# Binding the acyl carrier protein: a nanobody design review

The target is an acyl carrier protein from Acidimicrobiia, possibly one domain of a longer chain.

Target sequence: MKTLTNEAANAIVVEAICAVAPDTANELAGIGLDQDVFQALELDSMDHVNVITRIWEETGIEIAERDYGRLRTLDSLTTFLISAMGSGSERPKSV

Starting nanobody, numbered sequentially from its first residue: EVQLVESGGGLVQPGGSLRLSCTASGMSPGKTIMGWYRQAPGNQRELAATILKKSFPGYADSVKGRFTISRDKNTVYLQMNSLKPEDTAVYYCHLFQFLRGGGADEYWGQGTQVTVSS

In silico complex, binder last:
Amino acid sequence: MKTLTNEAANAIVVEAICAVAPDTANELAGIGLDQDVFQALELDSMDHVNVITRIWEETGIEIAERDYGRLRTLDSLTTFLISAMGSGSERPKSV
Amino acid sequence: EVQLVESGGGLVQPGGSLRLSCTASGMSPGKTIMGWYRQAPGNQRELAATILKKSFPGYADSVKGRFTISRDKNTVYLQMNSLKPEDTAVYYCHLFQFLRGGGADEYWGQGTQVTVSS
Repeated sequence: MKTLTNEAANAIVVEAICAVAPDTANELAGIGLDQDVFQALELDSMDHVNVITRIWEETGIEIAERDYGRLRTLDSLTTFLISAMGSGSERPKSV
Repeated sequence: EVQLVESGGGLVQPGGSLRLSCTASGMSPGKTIMGWYRQAPGNQRELAATILKKSFPGYADSVKGRFTISRDKNTVYLQMNSLKPEDTAVYYCHLFQFLRGGGADEYWGQGTQVTVSS
């Protein structure tokens, strides 16, 4: 089973946000993992789409539009990536 | 074939420093994440540090502030400062290779022993 760690998945998400909105990098470190990161950084819906597109470009992981609304925190994006990378080989959850 | 060549382990006193290096070769086209895992006797292998590109590191809580990961192309380094006996482990270079068309592969080095003892 391939395992993307929380730390690696978080690095992917942070890189994508910084690539889309480089002037937010210093603020990003202070944002809670369960806080809406797009609202906190004053990023609009186009920025959100651009972050998701960047993640796809870097990883090949596609996020369906139906999931955009629930993928607005560092924690939710990180968890999604870990699950998406693991589900290709085995169960995404053990329980 | 993908190869990971590690170096830099050894024996050091508590409070000392070591620097590990690892060079990857033979990768497919695509993005990679590199890092270091460690395994002490009787324990599971655990992440110590990981890095995407040059600027996006991640650290296990147990090493934050003491270890610094850095990367130049396909070579990754781990600077380990303020070493403690509990850092004693075999350290494995790790490569996570995203595949063109989806999915990923993982590769591991042979491991290098780090021993922190008086």

The complexes and the effects of mutations described here come from a structure prediction model, not from measurement, and real binding may differ.

## CDR3 beside Lys2

The first step is Asp105Glu, in the nanobody's CDR3. It is computed to be neutral, and the working design stays as it is. Asp105 only grazes the target's Lys2, and Glu105 does the same. Both side chains are acidic, so the extra length probably changes little at such a light contact. Binder Phe96 also picks up contact with Lys2, without visible benefit.

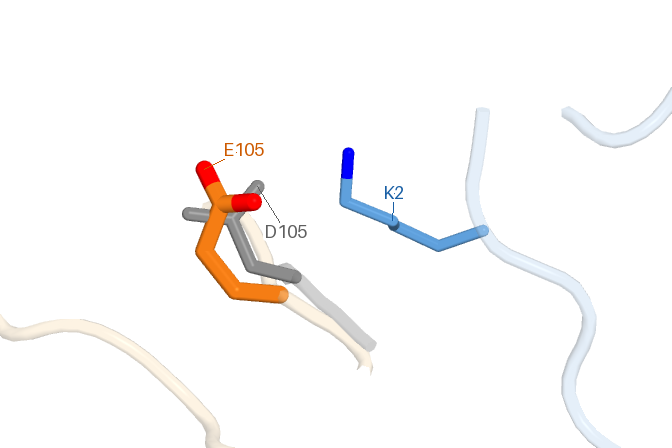
Asp105Glu beside the target's Lys2, with the old side chain in gray, the new one in orange and the target in blue. In every panel, a dashed line is a polar contact in that particular model; the discussion ignores those that don't recur across predictions.

The next step combines Lys31Asn in CDR1 with Phe98Gln, Asp105Glu and Glu106Tyr in CDR3. The set is predicted to destabilize the complex severely, and it is dropped. In the working design, Lys31 sits against the target's Glu58, Phe98 fills a space between Ile12, Thr59 and Met85, and the side chain of Glu106 hydrogen-bonds to the backbone of Thr3 while touching Lys2. The model cannot place the new side chains reliably, so their contacts are unknown. Swapping the aromatic Phe98 for a polar residue in a largely hydrophobic spot is a plausible contributor, but the four changes cannot be separated.

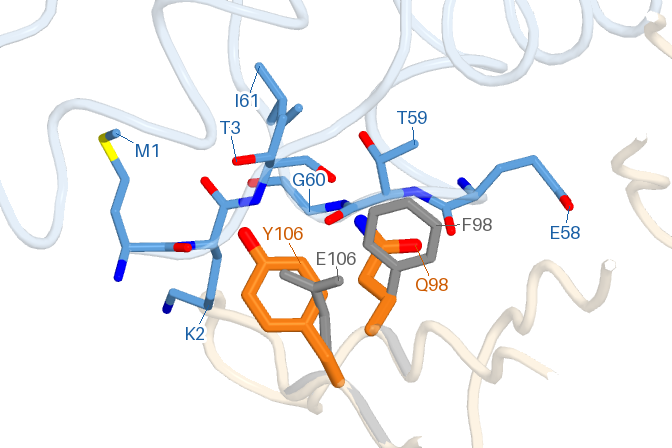
Phe98Gln and Glu106Tyr laid onto the earlier design's pose, near the target's Lys2, Thr3 and Thr59.

## CDR2 along Ala11, Ile12 and Glu15

Leu52Ile, in CDR2, is tested alone. It is less likely to bind, by the model, and Leu52 is kept. Leu52 lies against the target's Ala11, Ile12 and Glu15; Ile52 still meets the first two but loses Glu15. The two side chains are equally greasy and differ in shape, so the likely problem is fit: the branched isoleucine seems to cover this stretch less completely.

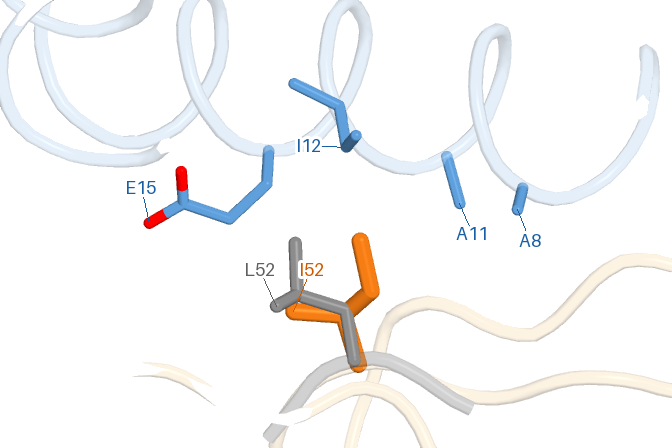
Leu52Ile against the target's Ala11, Ile12 and Glu15.

## CDR1 between Ala8 and Glu58

Lys31Tyr/Gln97Ile/Glu106Asp changes one CDR1 residue and two in CDR3. Together they are predicted to stabilize the complex, and all three are carried forward. Lys31 touches only Glu58, whereas Tyr31 reaches both Glu58 and Thr59 and adds a hydrogen bond to Glu15. Asp106 keeps its predecessor's contact with Lys2 and the hydrogen bond to the Thr3 backbone, and position 97 has no steady contact before or after. The broader reach of the tyrosine is a reasonable explanation, though the step does not isolate it.

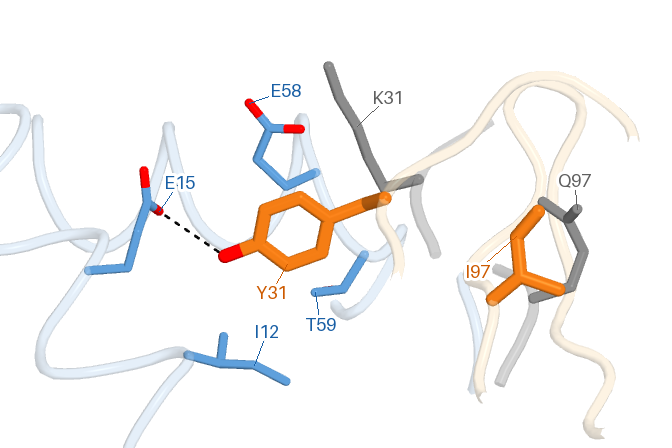
Lys31Tyr and Gln97Ile, with the target's Glu15, Glu58 and Thr59.

Ile33Gln, also in CDR1, comes next and comes alone. It is expected to reduce affinity sharply, and Ile33 stays. In the working design Ile33 rests on the target's Ala8 and Ile12, both hydrophobic; with Gln33 the model no longer settles on a dependable arrangement. The inference is simple: a polar amide is poorly suited to a greasy patch.

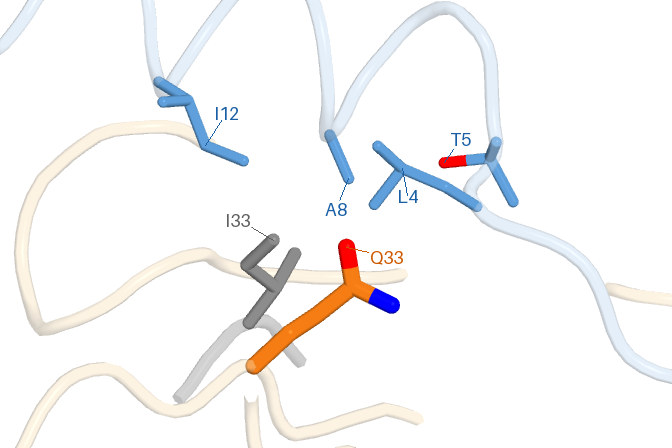
Ile33Gln facing the target's Ala8 and Ile12.

Tyr31Leu/Ile33Leu/Ser55Arg/Ala104Gly spans all three CDRs. The combination is computed to be unfavorable and is not kept. Leu31 holds on to Glu58 but gives up Thr59 and the hydrogen bond to Glu15, and Leu33 keeps Ala8 but not Ile12. Ala104 had rested on Lys2; Gly104 merely brushes Met85. Residue 55 has no steady contact either way. Leucine cannot replace tyrosine's hydrogen bond, which may account for part of the loss, but the shares of the four mutations remain unknown.

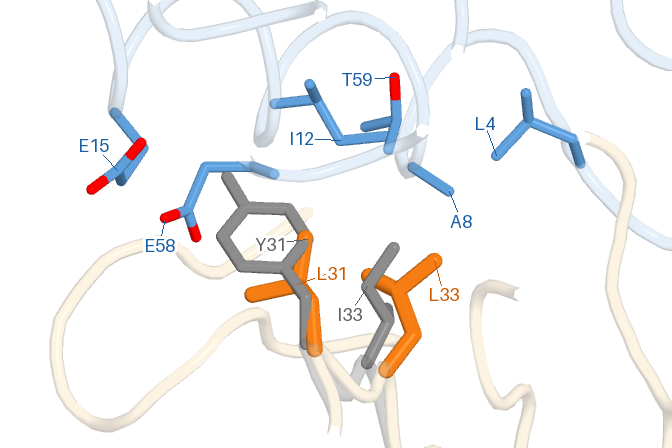
Tyr31Leu and Ile33Leu, with the target's Ala8, Ile12, Glu15 and Glu58.

## Position 50 over Glu7 and Ala8

Thr50Ser trims a CDR2 side chain by one methyl group. By itself it is expected to enhance affinity, and Ser50 enters the working design. The contacts do not explain why. Thr50 sits firmly on the target's Glu7 and Ala8, while Ser50 touches them only lightly; Tyr31 gains packing against Glu15, but Ile33 loses Ile12, and Tyr37 and Phe96 each lose Thr3.

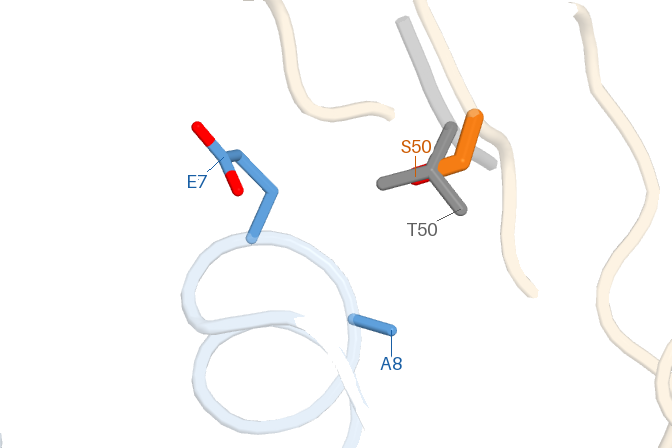
Thr50Ser above the target's Glu7 and Ala8.

Asp105Glu returns, now in the updated background. Once again the model sees no meaningful difference, and Asp105 remains. Either acid makes the same faint contact with Lys2, which fits the idea that this position tolerates both lengths.

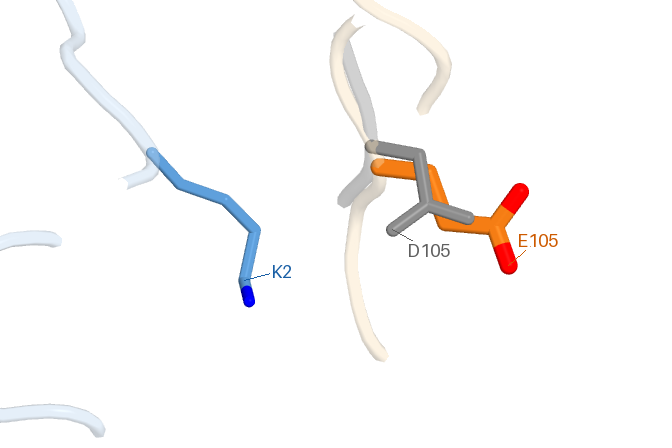
Asp105Glu near the target's Lys2, in the updated design.

Ser50His/Tyr59Met/Phe98Trp brings larger or different side chains to CDR2 and CDR3. The trio is predicted to destabilize the complex badly, and the working design is unchanged. Ser50 and Tyr59 make only light contacts, the latter with Glu7, but Phe98 is well buried against Leu4, Ile12, Thr59 and Met85. None of the replacements has a trustworthy position in the model. Tryptophan may be too bulky for the space Phe98 occupies, though the histidine or methionine could equally be at fault.

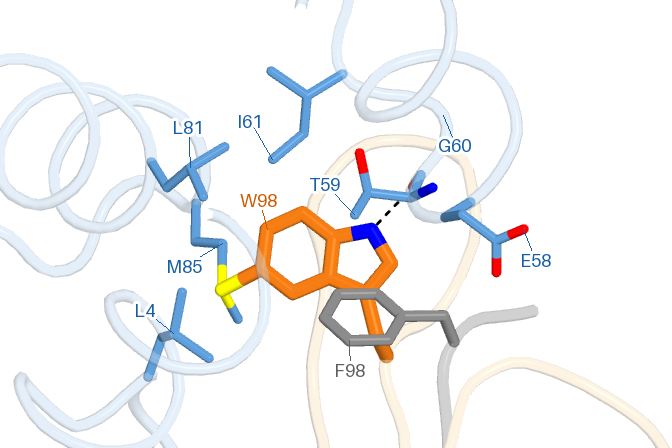
Phe98Trp among the target's Leu4, Thr59 and Met85.

## From Glu58 to the outer loops

Tyr31Leu/Lys54Asn/Ile97Arg touches each CDR once. The set is less likely to bind, by the model, and is left behind. Tyr31 here spans Ile12, Glu15, Glu58 and Thr59, with a hydrogen bond to Glu15; Leu31 keeps only Glu58. Positions 54 and 97 show no steady contact in either version. The lost reach at position 31 is therefore the most visible candidate, although the other two mutations are not excluded.

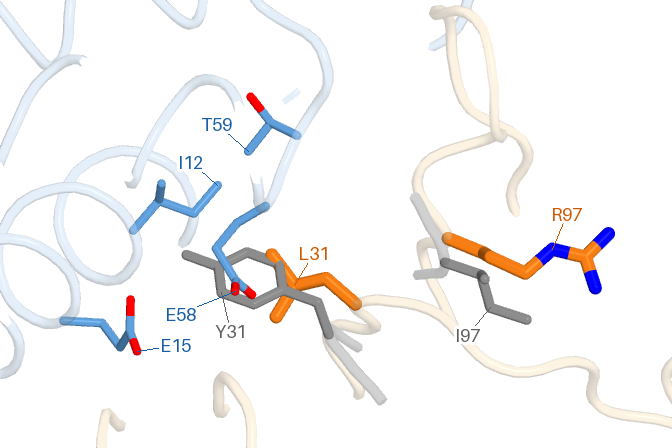
Tyr31Leu and Ile97Arg, with the target's Ile12, Glu15, Glu58 and Thr59.

Ser50Phe/Phe56Tyr/Ala104Gln/Asp105Tyr puts bulk or polarity into CDR2 and CDR3. It is computed to be strongly unfavorable, and nothing is carried forward. Phe56 normally packs among Ala11, Val14, Glu15 and Cys18, and Ala104 sits on Lys2. The new contacts cannot be read with confidence. Crowding is a fair suspicion, since three of the four side chains become much larger, but no single one can be blamed.

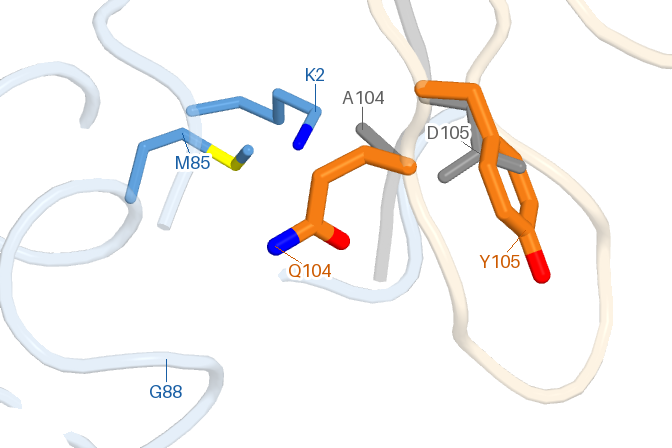
Ala104Gln and Asp105Tyr laid onto the earlier design's pose, near the target's Lys2 and Met85.

Ile33Leu/Ser50Thr/Lys53Asn/Ala104Gly again draws on all three CDRs. The model expects a large loss of affinity, so the working design stands. Lys53 forms a salt bridge with Glu15 despite lying close to the like-charged Arg54 of the target; Asn53 has no steady contact at all. Thr50 packs on Glu7 and Leu33 on Ala8, while Gly104 barely reaches Lys2. Losing the positive charge opposite Glu15 is a likely part of the damage, not a proven cause.

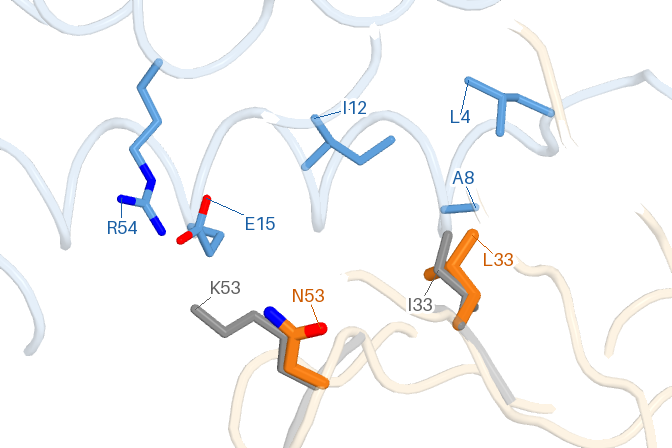
Ile33Leu and Lys53Asn, with the target's Ala8, Ile12, Glu15 and Arg54.

## The CDR1 and CDR2 tips, and position 50 again

Pro29Ser/Gly30Arg/Ser50Thr/Lys54Glu alters two residues in CDR1 and two in CDR2. The group is predicted to stabilize the complex, and all four mutations join the working design. Thr50 regains firm packing on Glu7, and Ala104 now meets Met85. Against that, Tyr31 loses Ile12 and Glu15, including its hydrogen bond, and keeps Glu58 and Thr59. Positions 29, 30 and 54 make no steady contact before or after, so the contacts leave the gain largely unexplained.

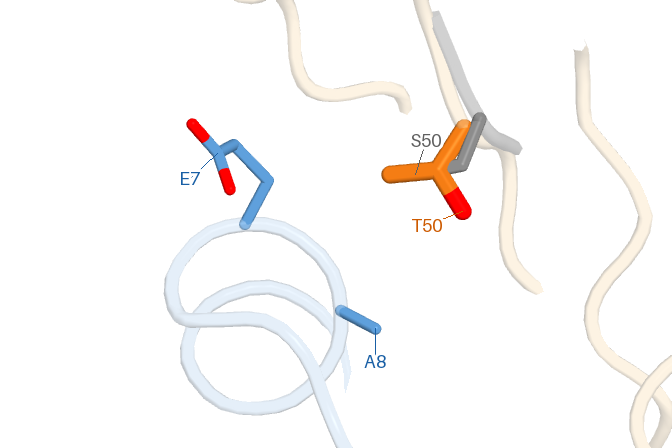
Ser50Thr above the target's Glu7 and Ala8.

Thr50Leu/Lys53Arg/Phe98Met/Ala104Ser works on CDR2 and CDR3. It is expected to reduce affinity, and the earlier residues are retained. Leu50 adds Ala8 to Glu7, Arg53 preserves the salt bridge with Glu15, and Met98 still touches Ile12, Thr59 and Met85. Ser104, however, only skims Lys2 and Met85, and nearby Phe96 loses both of those residues. The weakened CDR3 packing may matter, but which mutation causes it is unclear.

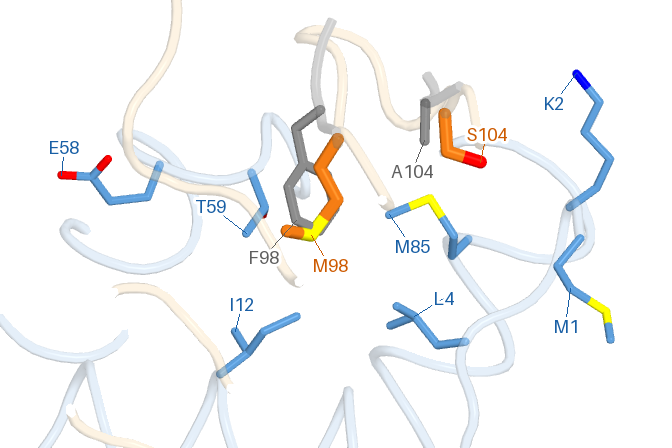
Phe98Met and Ala104Ser around the target's Lys2, Ile12, Thr59 and Met85.

## Aromatic contacts at both ends

Arg30Gly/Tyr31Leu/Ile33Val/Phe96Tyr modifies three CDR1 residues and one in CDR3. Taken together they are computed to be unfavorable, and none is adopted. Leu31 gains Ile12 but loses Thr59, and Val33 stays on Ala8. Tyr96 makes a hydrogen bond to the backbone of Lys2 yet gives up Met85, where Ala104 also loses contact. Trading hydrophobic contact for a polar one may cost more than it returns here, but the mutations are not separated.

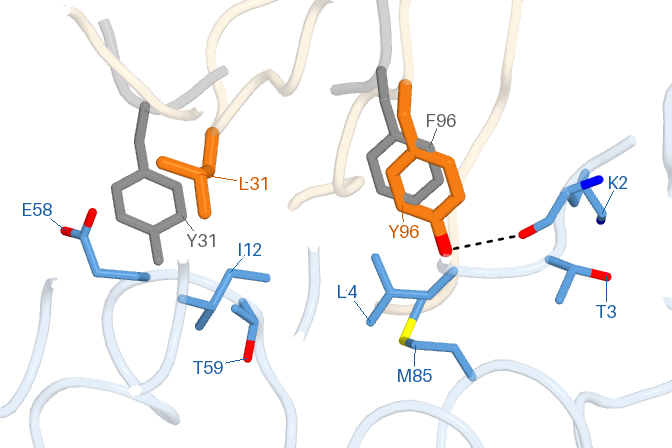
Phe96Tyr and Tyr31Leu, with the target's Lys2, Leu4, Glu58 and Met85.

Tyr31Gln is a single change in CDR1. It is predicted to destabilize the complex strongly, and Tyr31 is kept. Tyr31 packs on Glu58 and Thr59; Gln31 barely reaches Glu58 and misses Thr59. Lys53 gains a salt bridge with Glu58, which evidently does not compensate in the model. The likely reason is that glutamine lacks the broad aromatic surface that tyrosine lays across this site.

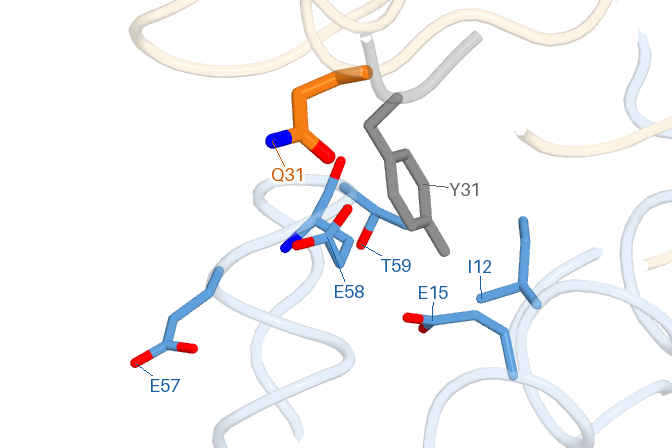
Tyr31Gln beside the target's Glu58 and Thr59.

## The assembled design

The best design is the one that gained Pro29Ser/Gly30Arg/Ser50Thr/Lys54Glu. Relative to the start it also carries Lys31Tyr, Gln97Ile and Glu106Asp, while position 50 is back to threonine. The model places it with confidence and rates it far more likely to bind than the starting nanobody.

Final nanobody: EVQLVESGGGLVQPGGSLRLSCTASGMSSRYTIMGWYRQAPGNQRELAATILKESFPGYADSVKGRFTISRDKNTVYLQMNSLKPEDTAVYYCHLFIFLRGGGADDYWGQGTQVTVSS

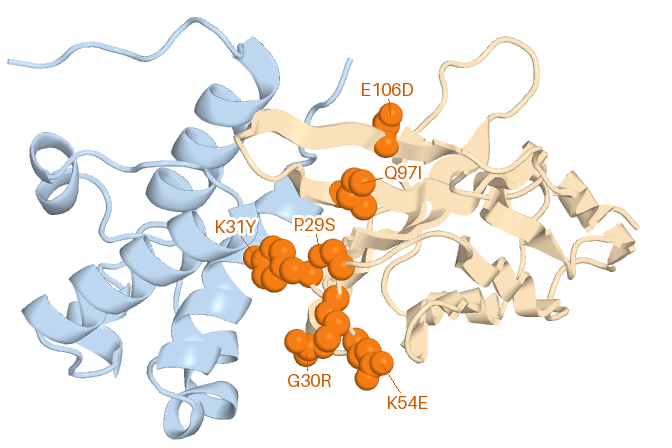
The whole final complex, with the target in pale blue, the binder in pale orange and the side chains that differ from the start as orange spheres.

## What this target wants from a binder

The predictions favor a hydrophobic core framed by a few well-placed polar contacts. The clearest lessons come from single mutations. Position 33 wants a hydrophobic side chain against Ala8, and isoleucine is the best supported; glutamine is strongly disfavored. Position 52 prefers leucine to isoleucine along Ala11, Ile12 and Glu15. Position 31 favors tyrosine at Glu58 and Thr59: glutamine alone does much worse, and leucine appears only in combinations that lose.

Other lessons are less certain because the mutations came in groups. Phenylalanine is worth keeping at 56, 96 and 98, since every set that replaces one of them is predicted to do worse. Lysine at 53 suits the acidic Glu15; arginine keeps that salt bridge, but has been tried only within a losing set. Alanine at 104 also looks safest, with glycine, serine and glutamine all found in sets that fail to improve.

Position 50 accepts small threonine or serine, with the better choice apparently depending on the surrounding sequence. Position 105 takes aspartate or glutamate equally well. An acid at 106 can reach Lys2 and the Thr3 backbone, though this is not among the main contacts of the final model. The changes at 29, 30, 54 and 97 arrived in favorable groups without steady contacts of their own, so they are reasonable to keep but poor grounds for a rule. Above all, the predictions advise against putting polar side chains into the hydrophobic patch or giving up tyrosine's broad contact at position 31.